The target is a DUF4258 domain-containing protein from Entotheonella.

Target sequence: MQWPDWWEWELEISPHVEKRMGDRDFTEIDLRTMLENADAYRTDVVEGRWLIETQHRRNRWHVIVEPDPVESLLVVITAYPVDR

Starting minibinder: EEEEEDEELLEEILELLEDYYKDYGGNEEVKEIVKSLSKSELKLLKKYLEGLLNDDDEYIRRVPSSEFLFLRRIWRRFRRAFRRSQR

Modelled complex:
């Protein structure tokens, strides 16, 4: 699969995702693994954001990201499990 | 009367910040940062904190980019303030 230029950018974790990692929903390592193992990506509802389809702990997950080309950061807006 | 409502909003935000991360709501630099925000900025911050404490992913993924840029900047300030208190 061909990845966009921002795929390799450093992550900036949103306050929402940071809280979820503190609550033990997933770790930073889990998040990086979810991005590395993504099945697909498509545009999300807010312009400039992307929905990444992946898996974690045998569940489907969506990771919402927004590339910031000014700082060369990939901002992780949220990440949540989805029904099959 | 407006002053009292603003103080209540400030107190609510500090309680939400404490719920978000222990010792954020009690941190003096964090309090000063929150006190420096306009009323519209305070309302945005409160709404976002309520969203994340309620795990409202649909709201979070729909926060406009301009509002989220403000939130990113304010959280960087919060993190710096907290790190300084850890020394």
């Amino acid at each position: 699969m061909q990845w966009p230029d921002w795929w390799e950018w450093e992550l900036e974790i949103s306050p929402h995702v940071e809280k979820r990692m503190g609550d033990r929903d997933f770790t930073e390592i889990d998040l990086r693994t979810m991005l590395e193992n993504a099945d697909a990506y498509r545009t999300d509802v807010v312009e400039g954001r992307w929905l990444i389809e992946t898996q974690h702990r045998r569940n489907r997950w969506h990771v919402i990201v927004e590339p910031d080309p000014v700082e060369s950061l990939l901002v992780v807006i949220t990440a949540y499990p989805v029904d099959r | 009367e407006e002053e009292e409502e603003d103080e209540e909003l400030l107190e609510e935000i500090l309680e939400l910040l404490e719920d978000y991360y222990k010792d954020y709501g009690g941190n003096e630099e964090v309090k000063e940062i929150v006190k420096s925000l306009s009323k519209s900025e305070l309302k945005l911050l409160k709404k976002y904190l309520e969203g994340l404490l309620n795990d409202d992913d649909e709201y979070i993924r729909r926060v406009p980019s301009s509002e989220f840029l403000f939130l990113r900047r304010i959280w960087r300030r919060f993190r710096r303030a907290f790190r300084r208190s850890q020394r």

All structures and binding outcomes here are computed predictions, not measurements.

## Design 1

Problem: The template, meaning the best binder so far, receives Y to H at position 48 and F to W at position 68. Which is predicted to bind more tightly, variant or template?

Solution: The template, which stays. In binder helix 3, Y48 rests against target P15, while the smaller, more polar histidine finds no lasting contact. In helix 5, W68 keeps target S14 and I77 but loses V75. Poorer nonpolar packing may explain the decline.

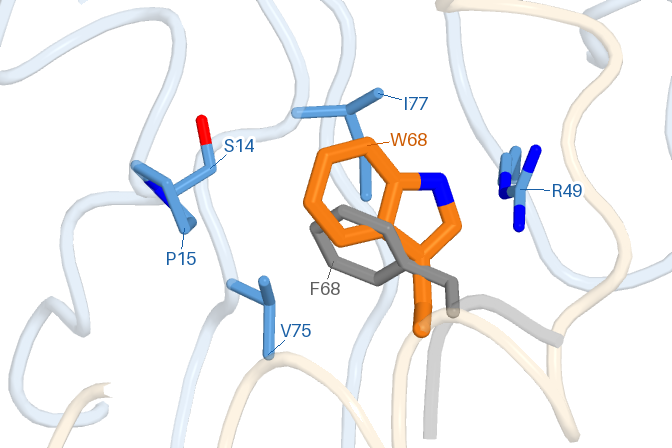
F to W at position 68, with the old side chain gray, the new one orange, and target residues including S14, V75 and I77 blue. Here and below, any dashes link polar atoms that lie close in one sampled model; a bond that most other predictions lack is treated as absent in the text.

## Design 2

Problem: Do D to G at position 55 and W to F at position 75 weaken or strengthen the predicted grip?

Solution: They strengthen it, and this becomes the template. Loop residue 55 gives up its salt bridge to target R20 and only grazes H16. In helix 5, F75 covers target P15 as tryptophan did. The contacts do not explain the gain; glycine may relax the loop, or the smaller ring may fit better.

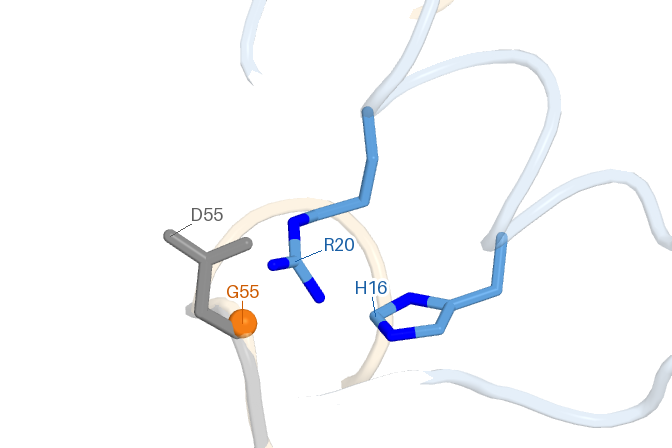
D to G at position 55, beside target H16 and R20.

## Design 3

Problem: What is the predicted binding effect of Y to M at position 20 with F to M at position 68?

Solution: Decline. In helix 1, M20 keeps target K19 but loses P15. M68 holds target I77 but lets go of S14 and V75. Flexible methionines probably cover these surfaces less well than flat rings. The template stays.

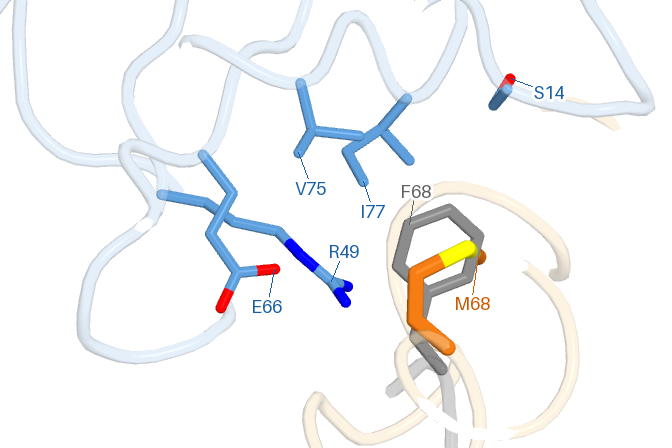
F to M at position 68, near target S14, V75 and I77.

## Design 4

Problem: Are R to W at position 61 and F to Y at position 68 predicted to benefit binding?

Solution: No, they are very detrimental, and no reliable complex emerges. The template's R61, in helix 4, forms a salt bridge with target D44, lies against I64, and hydrogen-bonds to Y80 and, through backbone, to R49. Tryptophan cannot supply that charge, while Y68 brings a hydroxyl to a largely nonpolar patch. Either could be responsible.

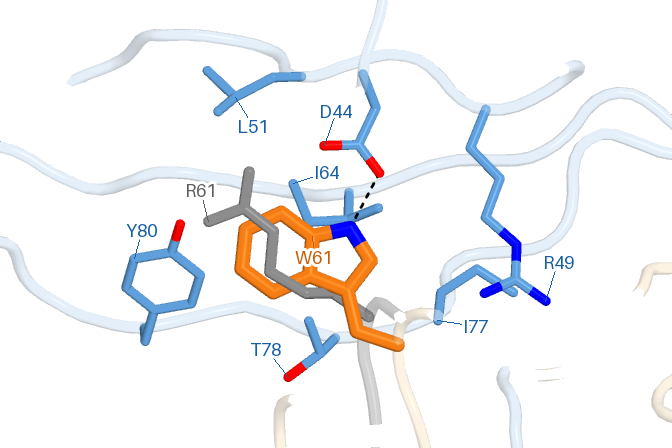
R to W at position 61, near target D44, R49, I64 and Y80.

## Design 5

Problem: Which is modelled to bind more tightly, the template or a variant with Y to D at position 48 and F to L at position 75?

Solution: The template, by far. Y48 sits against target P15 and hydrogen-bonds to the backbone of H16; the short, charged aspartate keeps neither contact. L75 still reaches P15, so losing the ring at 48 is the likelier cause, though the changes are not tested separately.

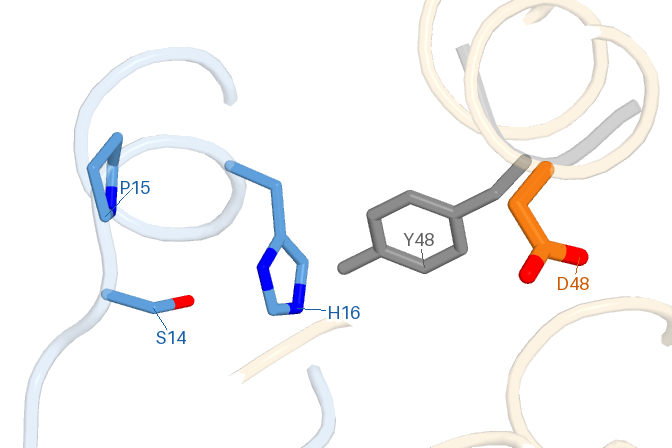
Y to D at position 48, near target S14, P15 and H16.

## Design 6

Problem: Would F to A at position 75 and R to I at position 76 tighten or loosen the modelled hold?

Solution: They loosen it greatly. Alanine is too small to cover target P15 and merely brushes it. Next door in helix 5, uncharged I76 loses arginine's salt bridges to target E12 and E71. Binder Y48 also slips off P15.

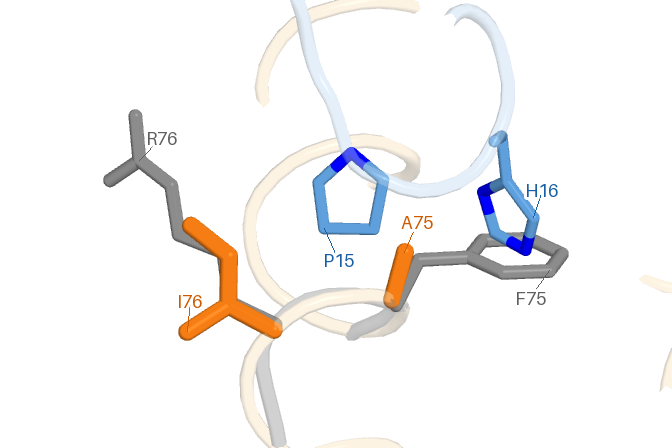
R to I at position 76 and F to A at position 75, near target P15 and H16, with the old binder laid onto the new pose.

## Design 7

Problem: What, briefly, is the computed effect on binding of R to E at position 61 and F to M at position 75?

Solution: Steep decline, with no trustworthy pose. Glutamate puts a negative charge where arginine paired with target D44, which plausibly causes repulsion. Methionine also removes a ring from target P15 and may share the blame.

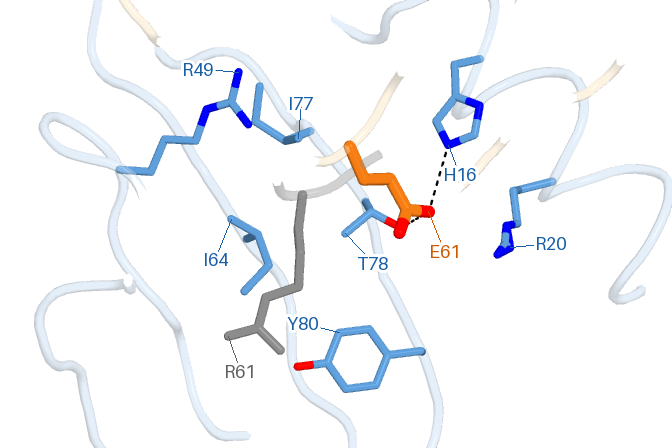
R to E at position 61, near target R49, I64 and Y80.

## Design 8

Problem: Can P to A at position 64 and R to K at position 72 be expected to help binding?

Solution: No, they hurt badly. Loop residue 64 only skims target R49 either way. In helix 5, K72 retains target D68 and V75 but loses the salt bridge to E12, and binder R76 loses target E71. Arginine's broad head may span acidic groups better than lysine's, and losing proline may loosen the loop.

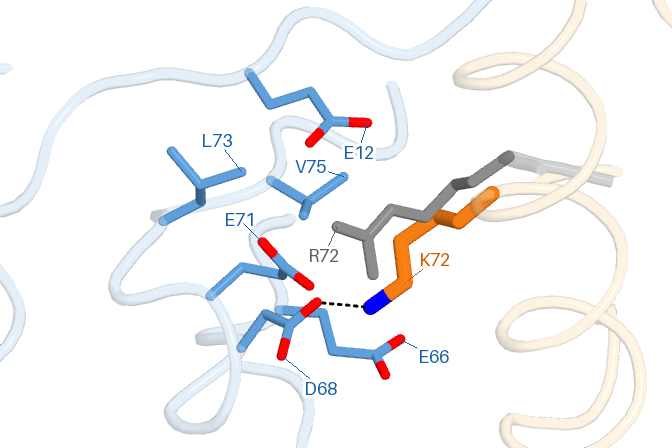
R to K at position 72, near target E12, D68 and V75.

## Design 9

Problem: Does the template or a variant with L to K at position 53 and I to D at position 60 have the higher predicted affinity?

Solution: The template, by a wide margin. In helix 3, K53 loses leucine's faint touch on target K19. In helix 4, D60 gains a hydrogen bond to target H16 and a salt bridge to R20, but abandons I77. Binder Y20 also leaves target P15 and K19. The new polar contacts apparently cannot repay the lost packing.

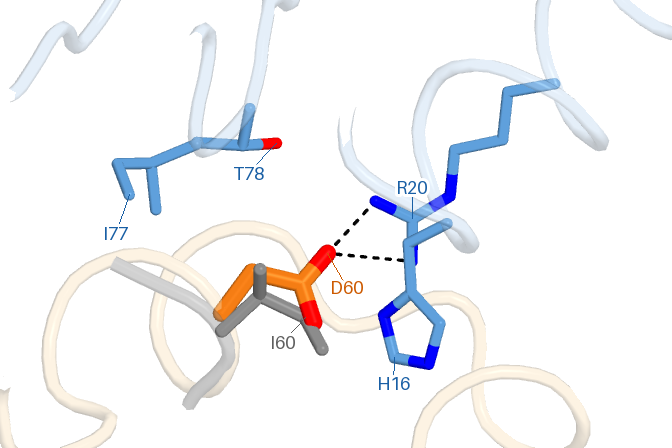
I to D at position 60, near target H16, R20, I77 and T78.

## Design 10

Problem: Is the predicted grip stronger or weaker with L to Y at position 53 and V to Q at position 63?

Solution: Much weaker. Y53 hardly meets target K19, just like leucine, and loop residue 63 keeps its backbone hydrogen bond to target R49. Binder L52 loses target K19, but the contacts do not account for so large a drop.

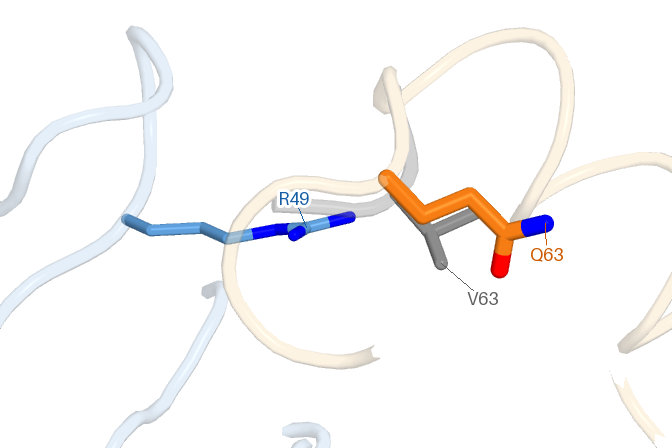
V to Q at position 63, beside target R49.

## Design 11

Problem: How would you sum up the predicted binding effect of D to M at position 57 and R to H at position 72?

Solution: Sharp decline. In helix 4, D57 hydrogen-bonds to target H16 and T78, pairs with R20 and leans on Y80; methionine only rests against H16. H72 still meets target D68 and V75, but without arginine's salt bridges to E12 and D68. Both sites seem to need their charge.

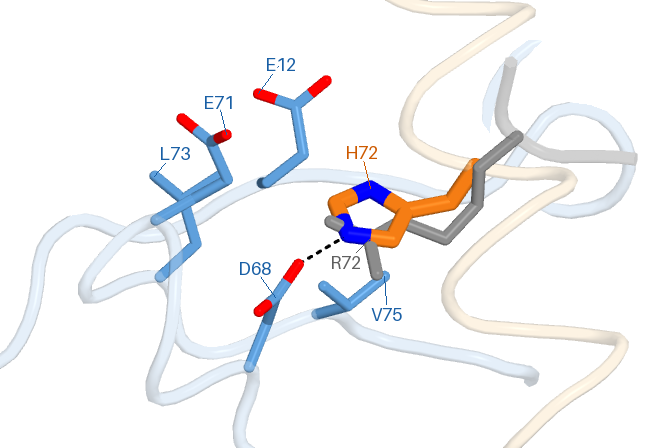
R to H at position 72, near target E12, D68 and V75.

## Design 12

Problem: Are R to Q at position 61 and F to D at position 68 favorable for modelled binding?

Solution: No, they are strongly unfavorable, leaving no dependable pose. Glutamine can hydrogen-bond but has no charge to offer target D44. Aspartate replaces the ring lying on target S14, V75 and I77 with a charge that is probably costly to bury.

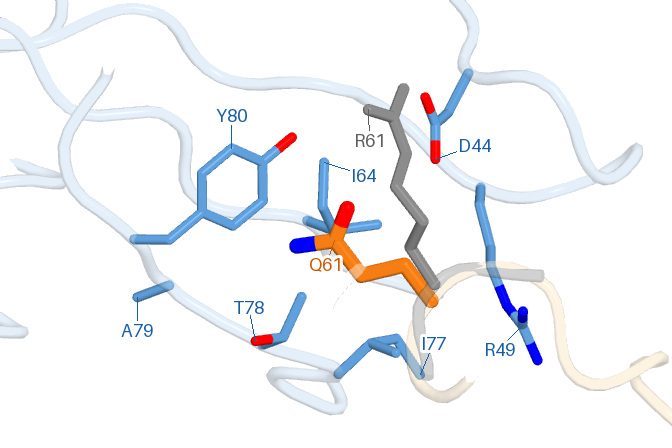
R to Q at position 61, near target D44, R49 and Y80, with the variant laid onto the earlier design's pose.

## Design 13

Problem: Which is expected to bind better, the template or a variant with F to D at position 68 and R to M at position 72?

Solution: The template, by a long way; the variant cannot be placed with confidence. Binder helix 5 loses both its ring on target V75 and I77 and its charge partner for target E12 and D68. The added aspartate may also repel that acidic region.

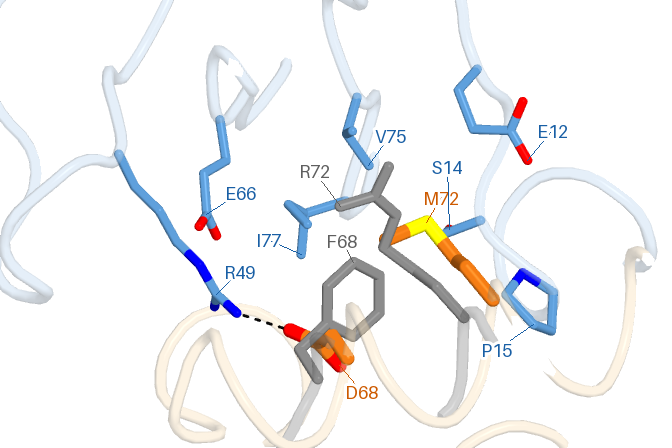
R to M at position 72 and F to D at position 68, near target E12, S14, V75 and I77.

## Design 14

Problem: Do Y to W at position 20 and R to F at position 61 firm up or weaken the computed interaction?

Solution: They weaken it severely. W20 keeps target K19 but loses P15. F61 retains the backbone hydrogen bond to target R49 and settles against H16 and T78, giving up D44, I64 and Y80. A ring appears to be a poor substitute for arginine's reach and charge.

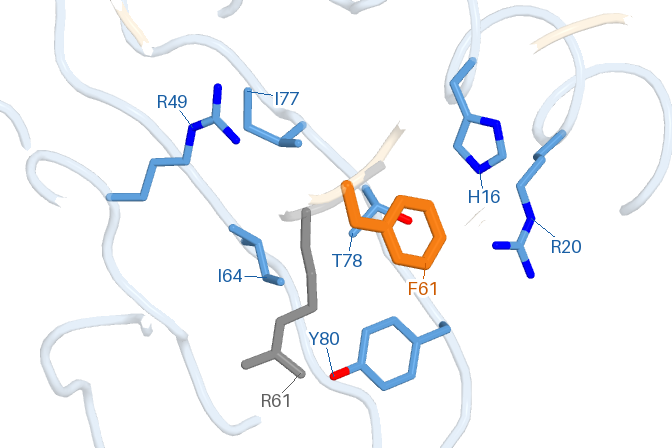
R to F at position 61, near target H16, R49, T78 and Y80.

## Design 15

Problem: What is the predicted binding effect of E to D at position 1 and Y to F at position 48?

Solution: Improvement, and this becomes the template. Residue 1, at the binder's tip, has no lasting target contact either way. F48 stays on target P15 while shedding tyrosine's hydrogen bond to the H16 backbone. The ring thus seems to matter more than the hydroxyl, although no new contact explains the gain.

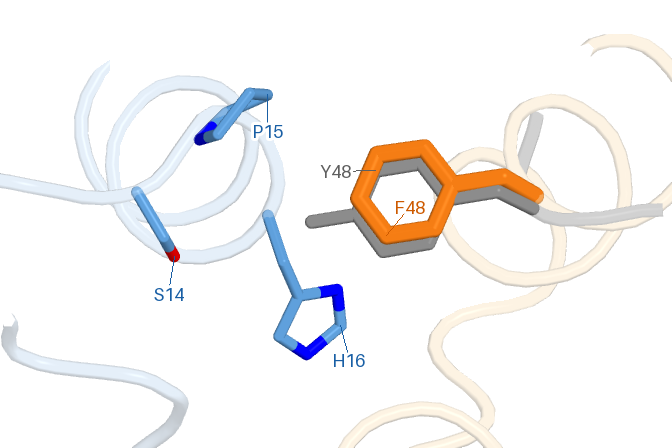
Y to F at position 48, near target S14, P15 and H16.

## Design 16

Problem: Should F to K at position 48 and I to T at position 60 benefit predicted binding?

Solution: No, they are highly detrimental. K48 loses target P15, while the smaller, more polar T60 still meets H16. Binder Y20 also leaves P15 as its neighbor Y21 moves in. As with histidine and aspartate, a polar residue at 48 seems unable to cover the proline.

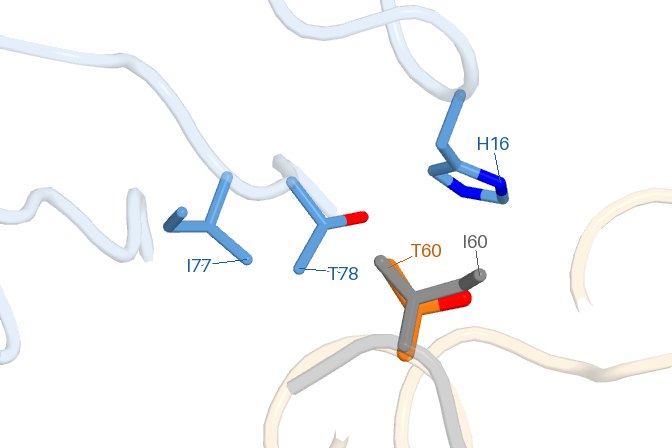
I to T at position 60, near target H16, I77 and T78.

## What the target wants

The best design comes from design 15 and is predicted to bind far better than the start. It carries E to D at position 1, Y to F at position 48, D to G at position 55 and W to F at position 75.

Final sequence: DEEEEDEELLEEILELLEDYYKDYGGNEEVKEIVKSLSKSELKLLKKFLEGLLNGDDEYIRRVPSSEFLFLRRIFRRFRRAFRRSQR

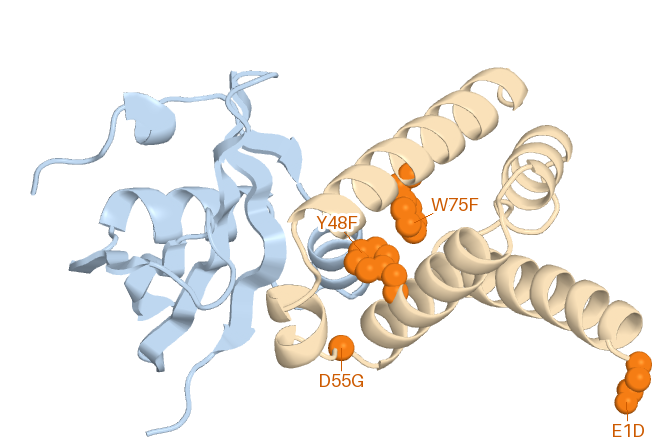
The whole final complex, with the target pale blue, the binder pale orange, and side chains that differ from the start as orange spheres.

Because changes come in pairs, individual contributions remain inferences. The predictions favor binder rings Y20, F48 and F75 around target P15, nonpolar L52 and I60 against H16, and F68 on S14 and I77.

They also favor matched charges: binder D57 for target R20, R61 for D44, R72 for E12 and D68, and R76 for E12 and E71. Binder V63 and S65 add hydrogen bonds to target R49 and E66.

The salt bridge at binder position 55 and the hydroxyl at 48 appear dispensable. The predictions argue against polar residues at 48 and 60, replacing Y20 or F68, a tiny side chain at 75, and giving up D57 or the interface arginines at 61, 72 and 76.